# Side-chain substitutions in a minibinder against a viral ASCH domain protein

## The starting design

The starting design is a 66-residue minibinder that lies against an ASCH domain-containing protein from a viral metagenome. All structures and binding effects here are computed, not measured.

Target sequence: MLIISFAWTTAALLAVDDGLDVKTCTRRSWNDDYARMFKAGTQVQGWDRSPRFKGQQVAVISLVQDAYLERTSWMPDKDYKAEGLLWMEKQGIMIRGQHPREFWEQWKAKDEIVYVVRFQVLKRLAPVGVYLPGERVI

Starting binder sequence: MKFSDLSKEQKKELIKEMKKAYKEDPKLFKEDIKNGIYGLASVDLPPEEEVTFDSKEDYKKALGLN

This is the structural model for those sequences.
């Protein structure tokens, strides 16, 4: 089964807002041969970090269409929500210390060609709370 | 994000992490090489910019393989 690691957006992957998945797409700088394996209907493991770096599986996702190429300057405005960035913004979650809107705008300005993966979350194997910026409980 | 886009410092840190992880448990890296999979998340990079390598040879080189 193929794997996608979500690292900084793992909380958004696990979150549900008003009964709906929060994160429903991701963008990856894959080569064409690798990307061709990501077909509509394929189940993919979602991980908090690559298993190569001692990550844990946190989800099973299902691709709703084949992975496809898009320039980041052409990212539709609605994908700020679909990438989970709007939800992260509302939660006060930073991406590597950066506000999600700033991350998004820099990503658009970089104007690279990436594969877009659209998916639905089939299973959540960890609670979202594990991946929120935590208050320490002493 | 592509490995070629990383700064020299980021490349050194990623290679160091990859070599350490390979030494501890090579199994998944060997499967990557077999299956032509060169996409890795570094713990220090966002997942939407997961580091990818352009070739099998570049991936093997970063792991300390010939």
């Amino acid at each position: 089964m193929l794997i996608i690691s979500f690292a900084w957006t793992t909380a958004a992957l696990l979150a549900v807002d008003d009964g709906l998945d929060v994160k429903t797409c991701t963008r990856r700088s894959w080569n064409d041969d690798y990307a061709r394996m990501f077909k509509a209907g394929t189940q993919v493991q979602g991980w908090d970090r690559s298993p190569r770096f001692k990550g844990q599986q946190v989800a099973v996702i299902s691709l709703v269409q084949d992975a496809y190429l898009e320039r980041t300057s052409w990212m539709p405005d609605k994908d700020y929500k679909a990438e989970g960035l709007l939800w992260m913004e509302k939660q006060g979650i930073m991406i590597r210390g950066q506000h999600p809107r700033e991350f998004w705008e820099q990503w658009k300005a970089k104007d690279e060609i990436v594969y877009v993966v659209r998916f639905q979350v089939l299973k959540r194997l960890a609670p979202v709370g594990v991946y929120l910026p935590g208050e320490r409980v002493i | 994000m592509k490995f070629s886009d990383l700064s020299k410092e980021q490349k050194k840190e990623l290679i160091k992490e990859m070599k350490k992880a390979y030494k501890e448990d090579p199994k998944l890296f060997k499967e990557d090489i077999k299956n032509g999979i060169y996409g890795l998340a570094s713990v220090d990079l966002p997942p939407e910019e997961e580091v990818t390598f352009d070739s099998k040879e570049d991936y093997k080189k970063a792991l300390g393989l010939n």

The binder's first two helices meet a target loop: Ala21 rests against target Phe53, Leu28 and Phe29 flank target Arg52, and Asp32 forms a salt bridge with that arginine. Binder Ile37 lies against target Tyr34. A binder loop carrying Pro46, Pro47 and Glu48 runs past target Trp8, Thr9, Phe103 and Trp107, and in the following strand Glu50 pairs with target Arg28.

Each round modifies the template, the best design so far, and is compared with it. Target residues are marked as such; all others are the binder's.

## Round 1: Pro47Ala + Tyr59His

Pro47Ala + Tyr59His likely makes the binder looser than the template. Pro47 sits against target Ala7, Trp8 and Thr9, while Tyr59, in the third helix, grazes target Arg52. The variant cannot be placed reliably, perhaps because alanine lacks proline's rigid ring. Both substitutions are dropped.

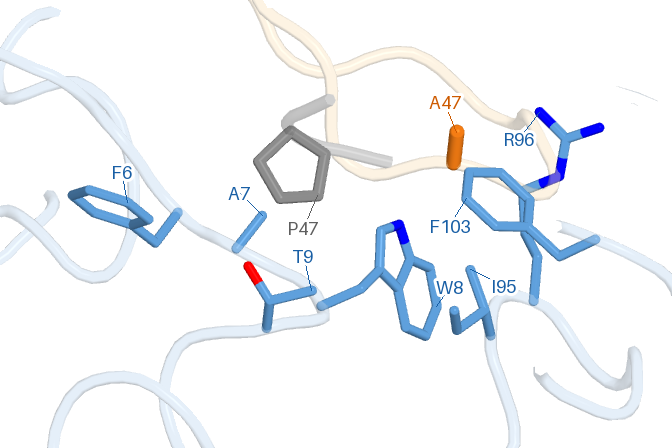
Pro47Ala, overlaid on the template's pose near target Trp8 and Thr9, with the old side chain gray, the new one orange and target residues blue. Dashes in these pictures mark polar contacts in a single prediction; the discussion ignores those that don't recur across predictions.

## Round 2: Glu17Lys + Glu24Asp

Once Glu17Lys + Glu24Asp is in the sequence, predicted affinity is about unchanged. Both lie in the first helix, where either residue at 17 only brushes target Phe53. The shorter Asp24 loses the salt bridge to target Lys54, and a few loop contacts lapse, at little apparent cost. The template stands.

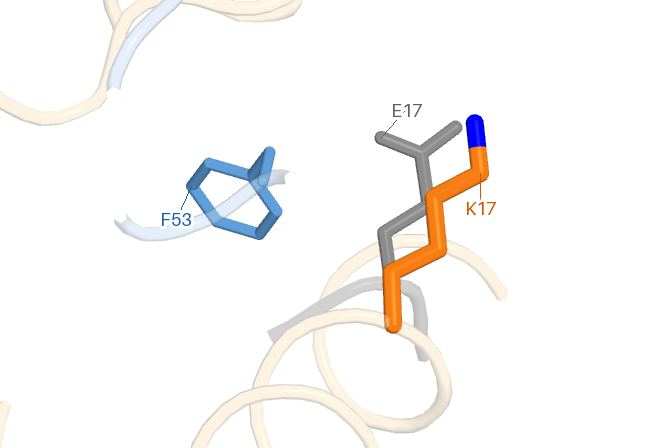
Glu17Lys beside target Phe53.

## Round 3: Asp5Phe + Glu48Phe

Swap in Asp5Phe + Glu48Phe and the binder is predicted to end up much weaker, with no dependable placement. Removing Asp5 might relieve repulsion from target Glu112, but phenylalanine cannot reproduce Glu48's hydrogen bond to target Thr9 or its salt bridge to target Lys23. The pair is discarded.

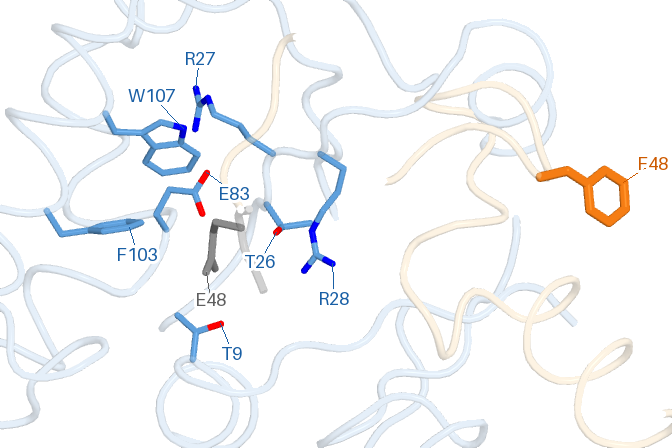
Glu48Phe, overlaid on the template's pose near target Thr9, Arg28 and Trp107.

## Round 4: Asp32Glu + Tyr38Ala + Glu48Gly

Asp32Glu + Tyr38Ala + Glu48Gly likely loosens binding, and the variant's position is uncertain. The substitutions lengthen the acid paired with target Arg52, remove a ring that skims target Asn31, and delete the side chain bonded to target Thr9. Any could be responsible, and none is kept.

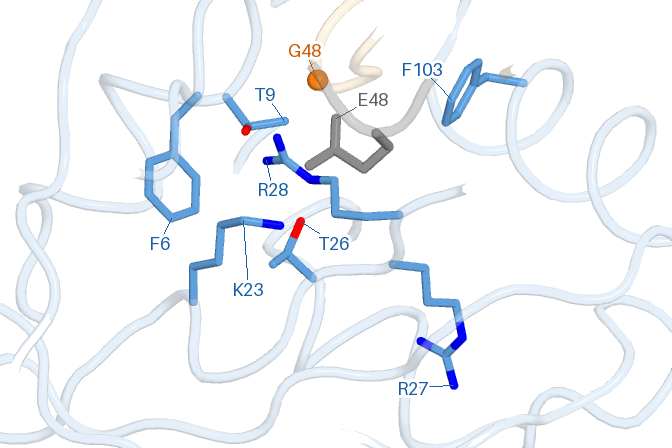
Glu48Gly, overlaid on the template's pose near target Thr9, Lys23 and Arg28.

## Round 5: Ile37Lys + Phe53Asn

With Ile37Lys + Phe53Asn in the sequence, predicted affinity is far lower and no reliable complex emerges. Lysine puts a charge where Ile37 offers a hydrophobic surface to target Tyr34. The binder's Phe53 has no persistent target contact, though it might support the binder's own fold. The template is retained.

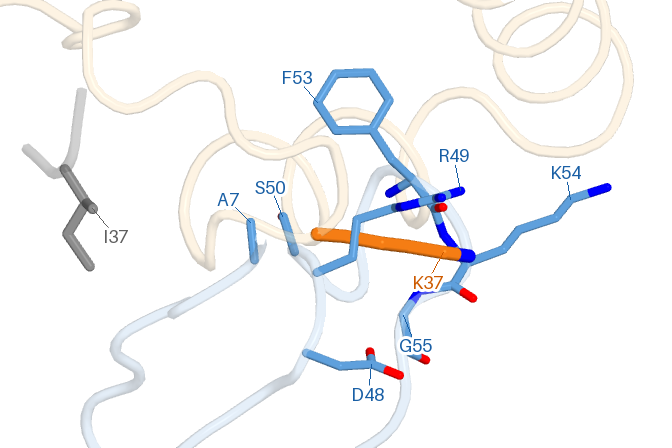
Ile37Lys, overlaid on the template's pose, with target Arg49, Ser50 and Phe53.

## Round 6: Gly39Ile + Glu48Gln

Swap in Gly39Ile + Glu48Gln and the modelled binder ends up stronger. In the first strand, isoleucine reaches target Trp30 and Tyr34, where glycine makes no lasting contact. Gln48 gives up glutamate's interactions, including an unfavorable approach to target Glu83. New hydrophobic packing, relieved repulsion or both could explain the gain. This variant becomes the template.

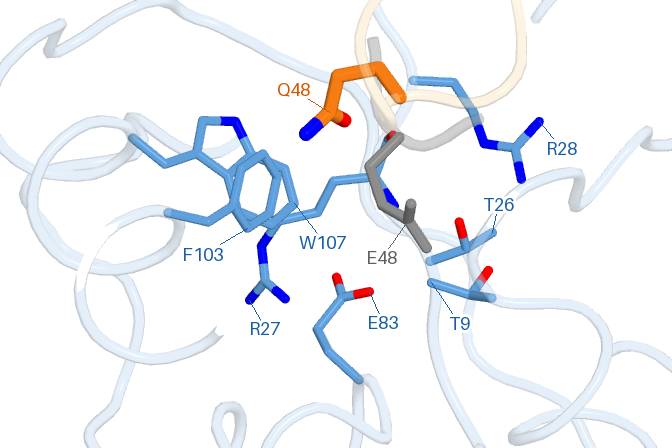
Glu48Gln near target Thr9, Arg28 and Glu83.

## Round 7: Gln48Asp + Glu49Asp

Gln48Asp + Glu49Asp likely leaves binding neither tighter nor looser. In the template, Glu49 hydrogen-bonds to target Thr9 and forms a salt bridge with target Arg28. Asp48 takes over both roles, while Asp49 moves against target Ala7. One acid seems simply to replace another at the same site, and the template stays.

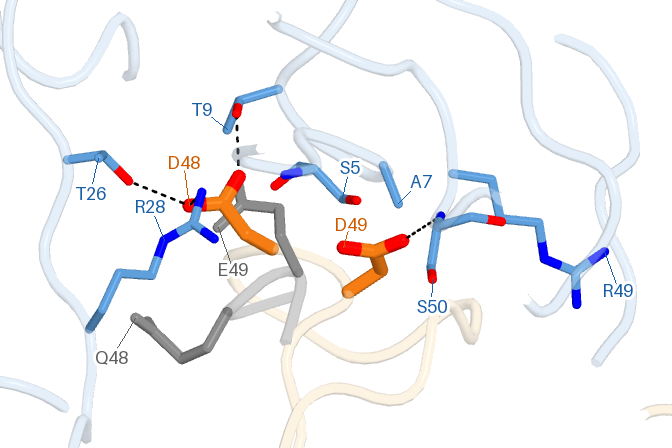
Gln48Asp + Glu49Asp among target Ala7, Thr9, Thr26 and Arg28.

## Round 8: Phe29Tyr + Leu45Ala

Once Phe29Tyr + Leu45Ala is present, predicted affinity is lower. Either ring at 29 lies against target Arg52, and the loop residue at 45 trades a glancing contact with target Trp8 for one with target Arg96. These small shifts do not explain the loss. Neither substitution is carried forward.

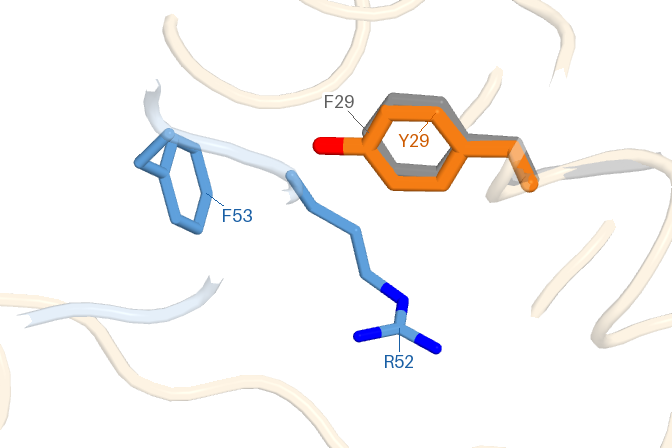
Phe29Tyr beside target Arg52 and Phe53.

## Round 9: Ala41Val + Pro47Lys

Swap in Ala41Val + Pro47Lys and the binder is expected to end up weaker. Val41 settles against target Ser5, which alanine only grazes. Lys47, however, keeps just target Trp8 from the hydrophobic patch that proline covers, losing target Ile95 and Phe103. A flexible, charged chain probably suits this patch poorly. The pair is set aside.

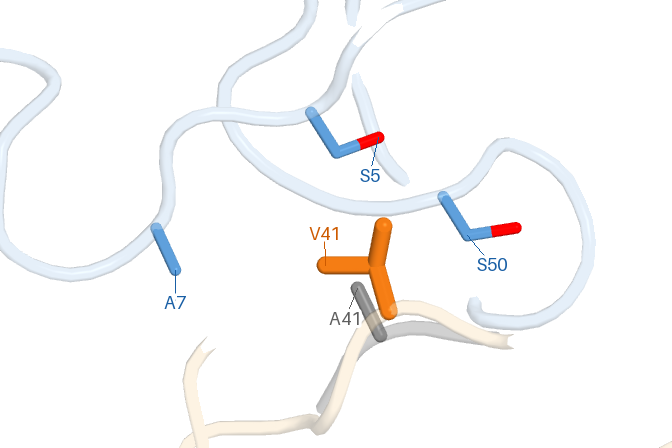
Ala41Val near target Ser5, Ala7 and Ser50.

## Round 10: Ala41Glu + Gln48Asp + Glu50Asp

Ala41Glu + Gln48Asp + Glu50Asp likely makes a tighter binder. Glu41 turns marginal contacts into a hydrogen bond with target Ser50 and a salt bridge with target Arg52. Asp48, replacing an unengaged glutamine, hydrogen-bonds to target Thr9 and the backbone of target Ala7, Trp8 and Thr9, a classic role for a short carboxylate. Asp50 preserves the links to target Arg28 and Trp30. The credit cannot be divided, and all three enter the template.

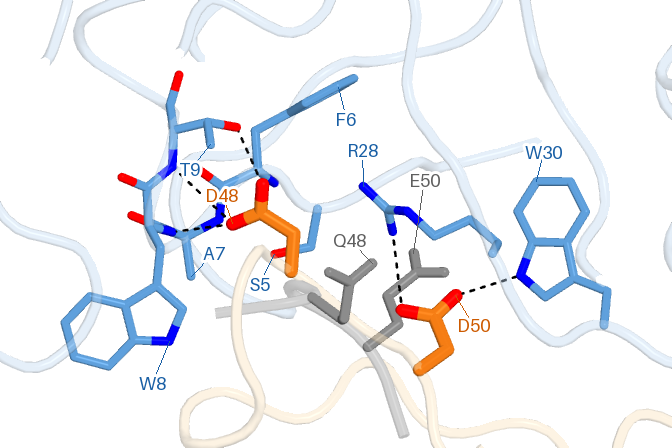
Gln48Asp + Glu50Asp near target Trp8, Thr9, Arg28 and Trp30.

## Round 11: Ile15Val + Glu49Asp

With Ile15Val + Glu49Asp in the sequence, predicted affinity is higher. Position 15, in the first helix, has no regular target contact either way. Asp49 keeps glutamate's hydrogen bonds to target Ser29 and also lies against target Arg28. Its appearance in the neutral round 7 suggests that any benefit depends on its neighbors. Both substitutions are kept.

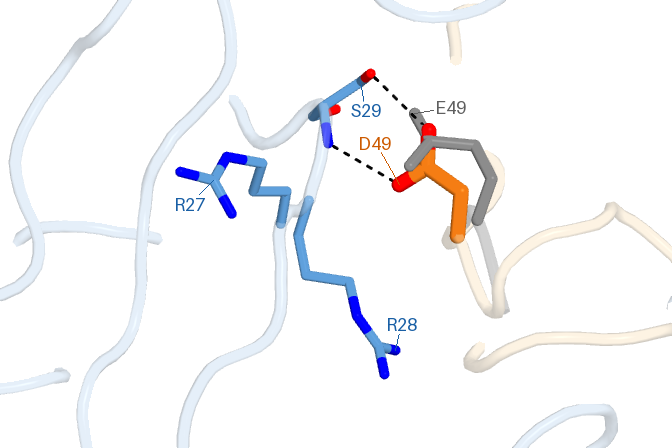
Glu49Asp beside target Arg27, Arg28 and Ser29.

## Round 12: Leu14Gln + Lys30Gln

Swap in Leu14Gln + Lys30Gln and the binder is predicted to end up far weaker, without a trustworthy placement. Of these helical residues, Leu14 only skims target Phe53 and Lys30 has no lasting target contact, so the interface offers no explanation. The template is unchanged.

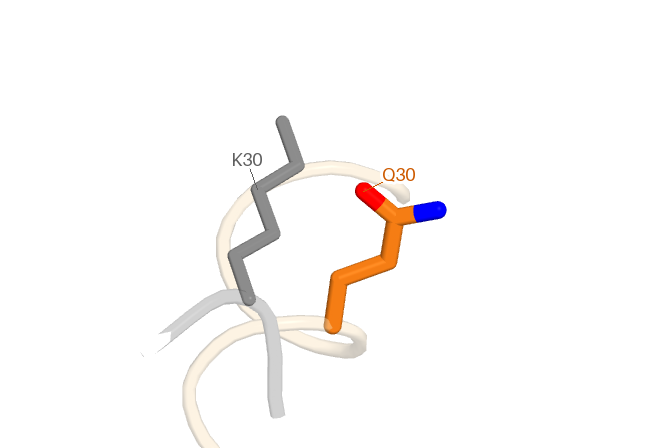
Lys30Gln, overlaid on the template's pose, with no target residue near enough to draw.

## Round 13: Leu28Phe + Leu45Ala

Leu28Phe + Leu45Ala likely makes a looser binder. Phe28 meets target Pro51 and Arg52 as leucine does, and Ala45 remains peripheral, near target Trp8 and Arg96. The contacts reveal no clear defect. Leu45Ala also features in the loss of round 8, which casts suspicion on it without isolating it. Both are dropped.

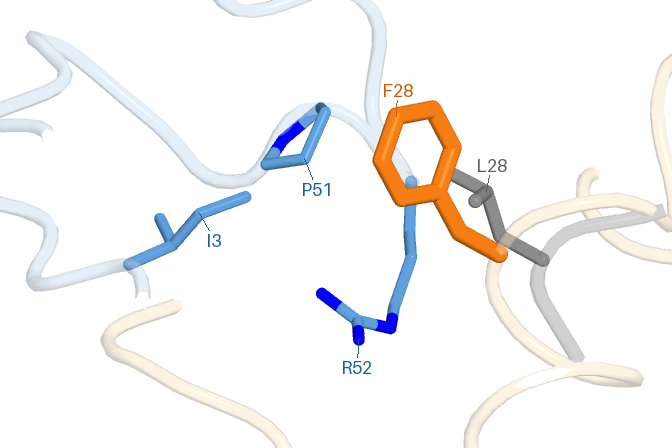
Leu28Phe beside target Ile3, Pro51 and Arg52.

## Round 14: Ile39Trp + Leu40His

Once Ile39Trp + Leu40His is in the first strand, computed affinity is much lower. Trp39 still meets target Tyr34, but His40 loses leucine's contact with target Phe53. Ile37 also leaves target Tyr34, and Glu41 releases target Ser50 and Arg52. The two rings may push the strand out of position. The template stands.

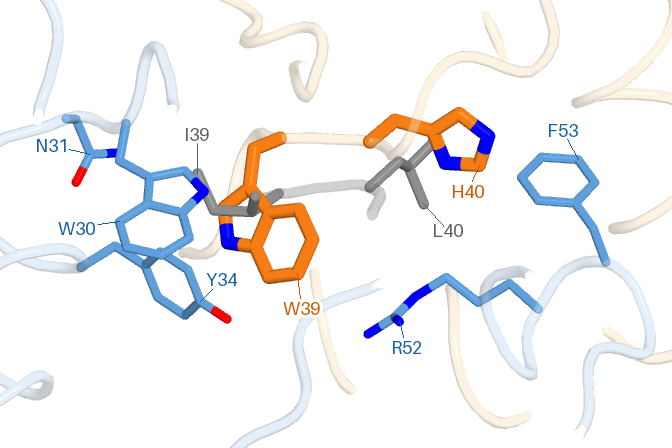
Ile39Trp + Leu40His near target Tyr34, Arg52 and Phe53.

## Round 15: Pro47Glu + Asp49Asn

Swap in Pro47Glu + Asp49Asn and the modelled binder ends up much weaker. Glu47 no longer nestles against target Phe103 and Trp107, and Asn49 loses the hydrogen bonds to target Ser29. Plausibly, charge is added where the target is aromatic and removed where it is basic, beside target Arg28. Neither is kept.

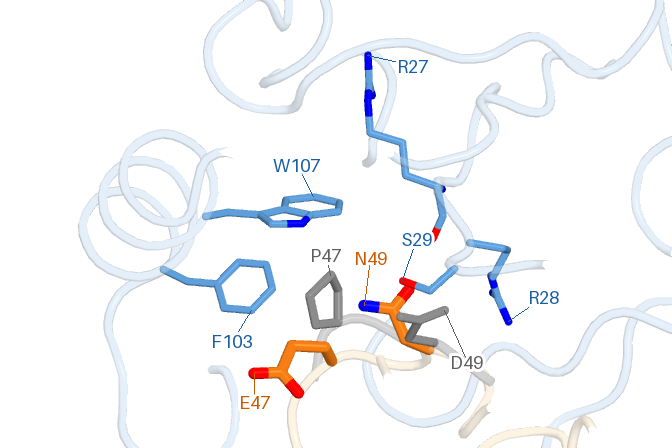
Pro47Glu + Asp49Asn with target Arg28, Ser29, Phe103 and Trp107.

## Round 16: Glu41Trp + Pro46Ile

Glu41Trp + Pro46Ile likely makes the binder far looser. Trp41 finds hydrogen bonds to target Tyr34 and the backbone of target Ile3, but forfeits the bond to target Ser50 and the salt bridge to target Arg52. Ile46 leaves target Arg96. The loop appears to shift, since Pro47 loses target Trp107 and Asp48 approaches the like charge of target Glu83. The pair is discarded.

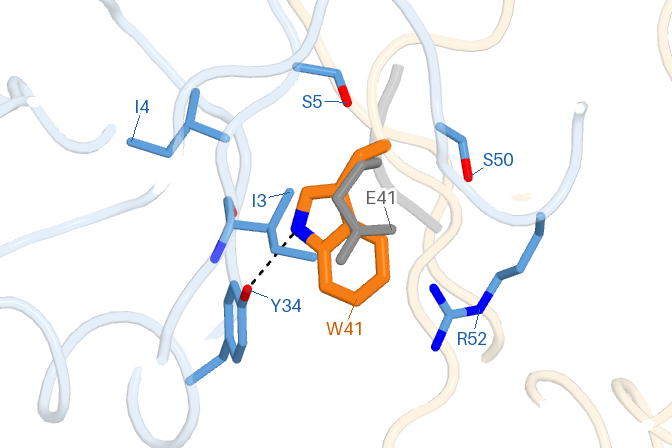
Glu41Trp among target Ile3, Tyr34, Ser50 and Arg52.

## Round 17: Leu28Gly + Ser42Asn

With Leu28Gly + Ser42Asn in the sequence, predicted affinity is far lower. Glycine replaces leucine's packing against target Pro51 and Arg52 with a backbone hydrogen bond to that arginine, and may destabilize the second helix. Asn42 adds a bond to the backbone of target Ser5, but neighboring Glu41 loses target Ser50 and Arg52. The template is retained.

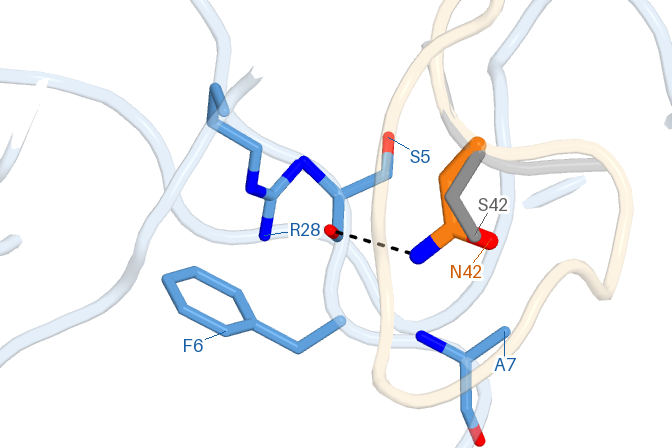
Ser42Asn near target Ser5, Phe6 and Ala7.

## Round 18: Leu14Gln + Leu40Val

Swap in Leu14Gln + Leu40Val and the binder is predicted to end up stronger. Gln14 loses a faint contact with target Phe53, while Val40, whose branching suits a strand, stays against that ring. Glu41 moves its hydrogen bond to target Ser5 and its salt bridge to target Arg49, possibly a better fit. Leu14Gln is evidently tolerated here, so it is unlikely to explain round 12 alone. Both join the template.

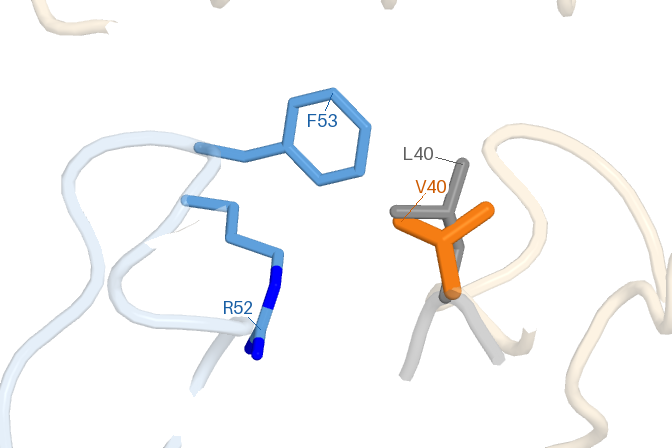
Leu40Val beside target Arg52 and Phe53.

## Round 19: Asp32Glu + Asp48Glu

Asp32Glu + Asp48Glu likely makes a much looser binder, one that cannot be positioned with certainty. Both charges remain, but each side chain lengthens. That could disturb Asp32's salt bridge with target Arg52, Asp48's close fit to the backbone of target Ala7, Trp8 and Thr9, or both. Neither is kept.

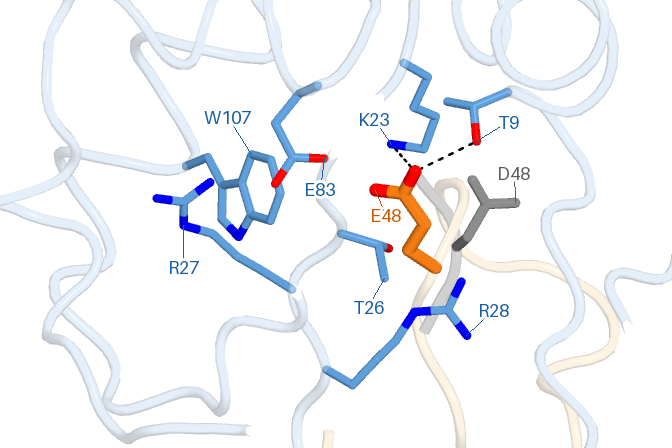
Asp48Glu, overlaid on the template's pose near target Thr9, Arg28 and Glu83.

## The final design

The best design is that of round 18, with a confidently modelled interface and predicted binding far stronger than at the start. It carries Leu14Gln + Ile15Val + Gly39Ile + Leu40Val + Ala41Glu + Glu48Asp + Glu49Asp + Glu50Asp.

Final binder sequence: MKFSDLSKEQKKEQVKEMKKAYKEDPKLFKEDIKNGIYIVESVDLPPDDDVTFDSKEDYKKALGLN

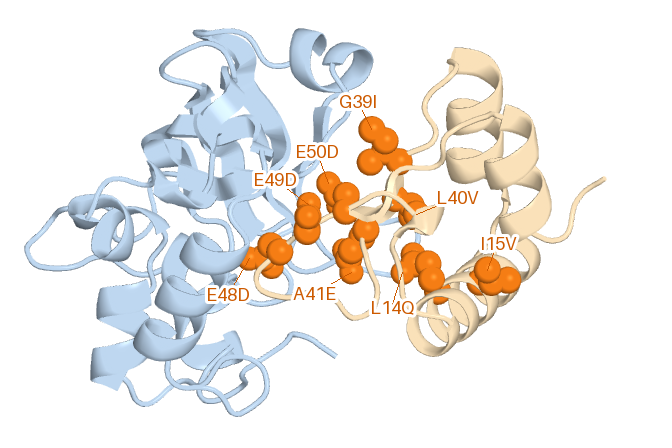
The final complex, with the target pale blue, the binder pale orange and side chains that differ from the start as orange spheres.

## What the target asks of a binder

Because the substitutions come in groups, preferences at single positions are inferences. The predictions favor short acids at binder positions 48 to 50: Asp48 against the backbone of target Ala7, Trp8 and Thr9, Asp49 at target Ser29, and Asp50 at target Arg28 and Trp30. They also favor Glu41 near target Ser5 and Arg49, and Asp32 paired with target Arg52.

The nonpolar part of the modelled interface rests on Pro46 and Pro47 against target Trp8, Phe103 and Trp107, Ile37 and Ile39 against target Tyr34, Val40 against target Phe53, and Leu28 and Phe29 around target Arg52.

The predictions argue against replacing either proline, placing bulky rings at 39 to 41, charging position 37, shortening Leu45, or exchanging Leu28 for glycine or phenylalanine. They also discourage neutralizing Asp49 or lengthening Asp32 and Asp48, since the reach of an acid appears to matter as well as its charge.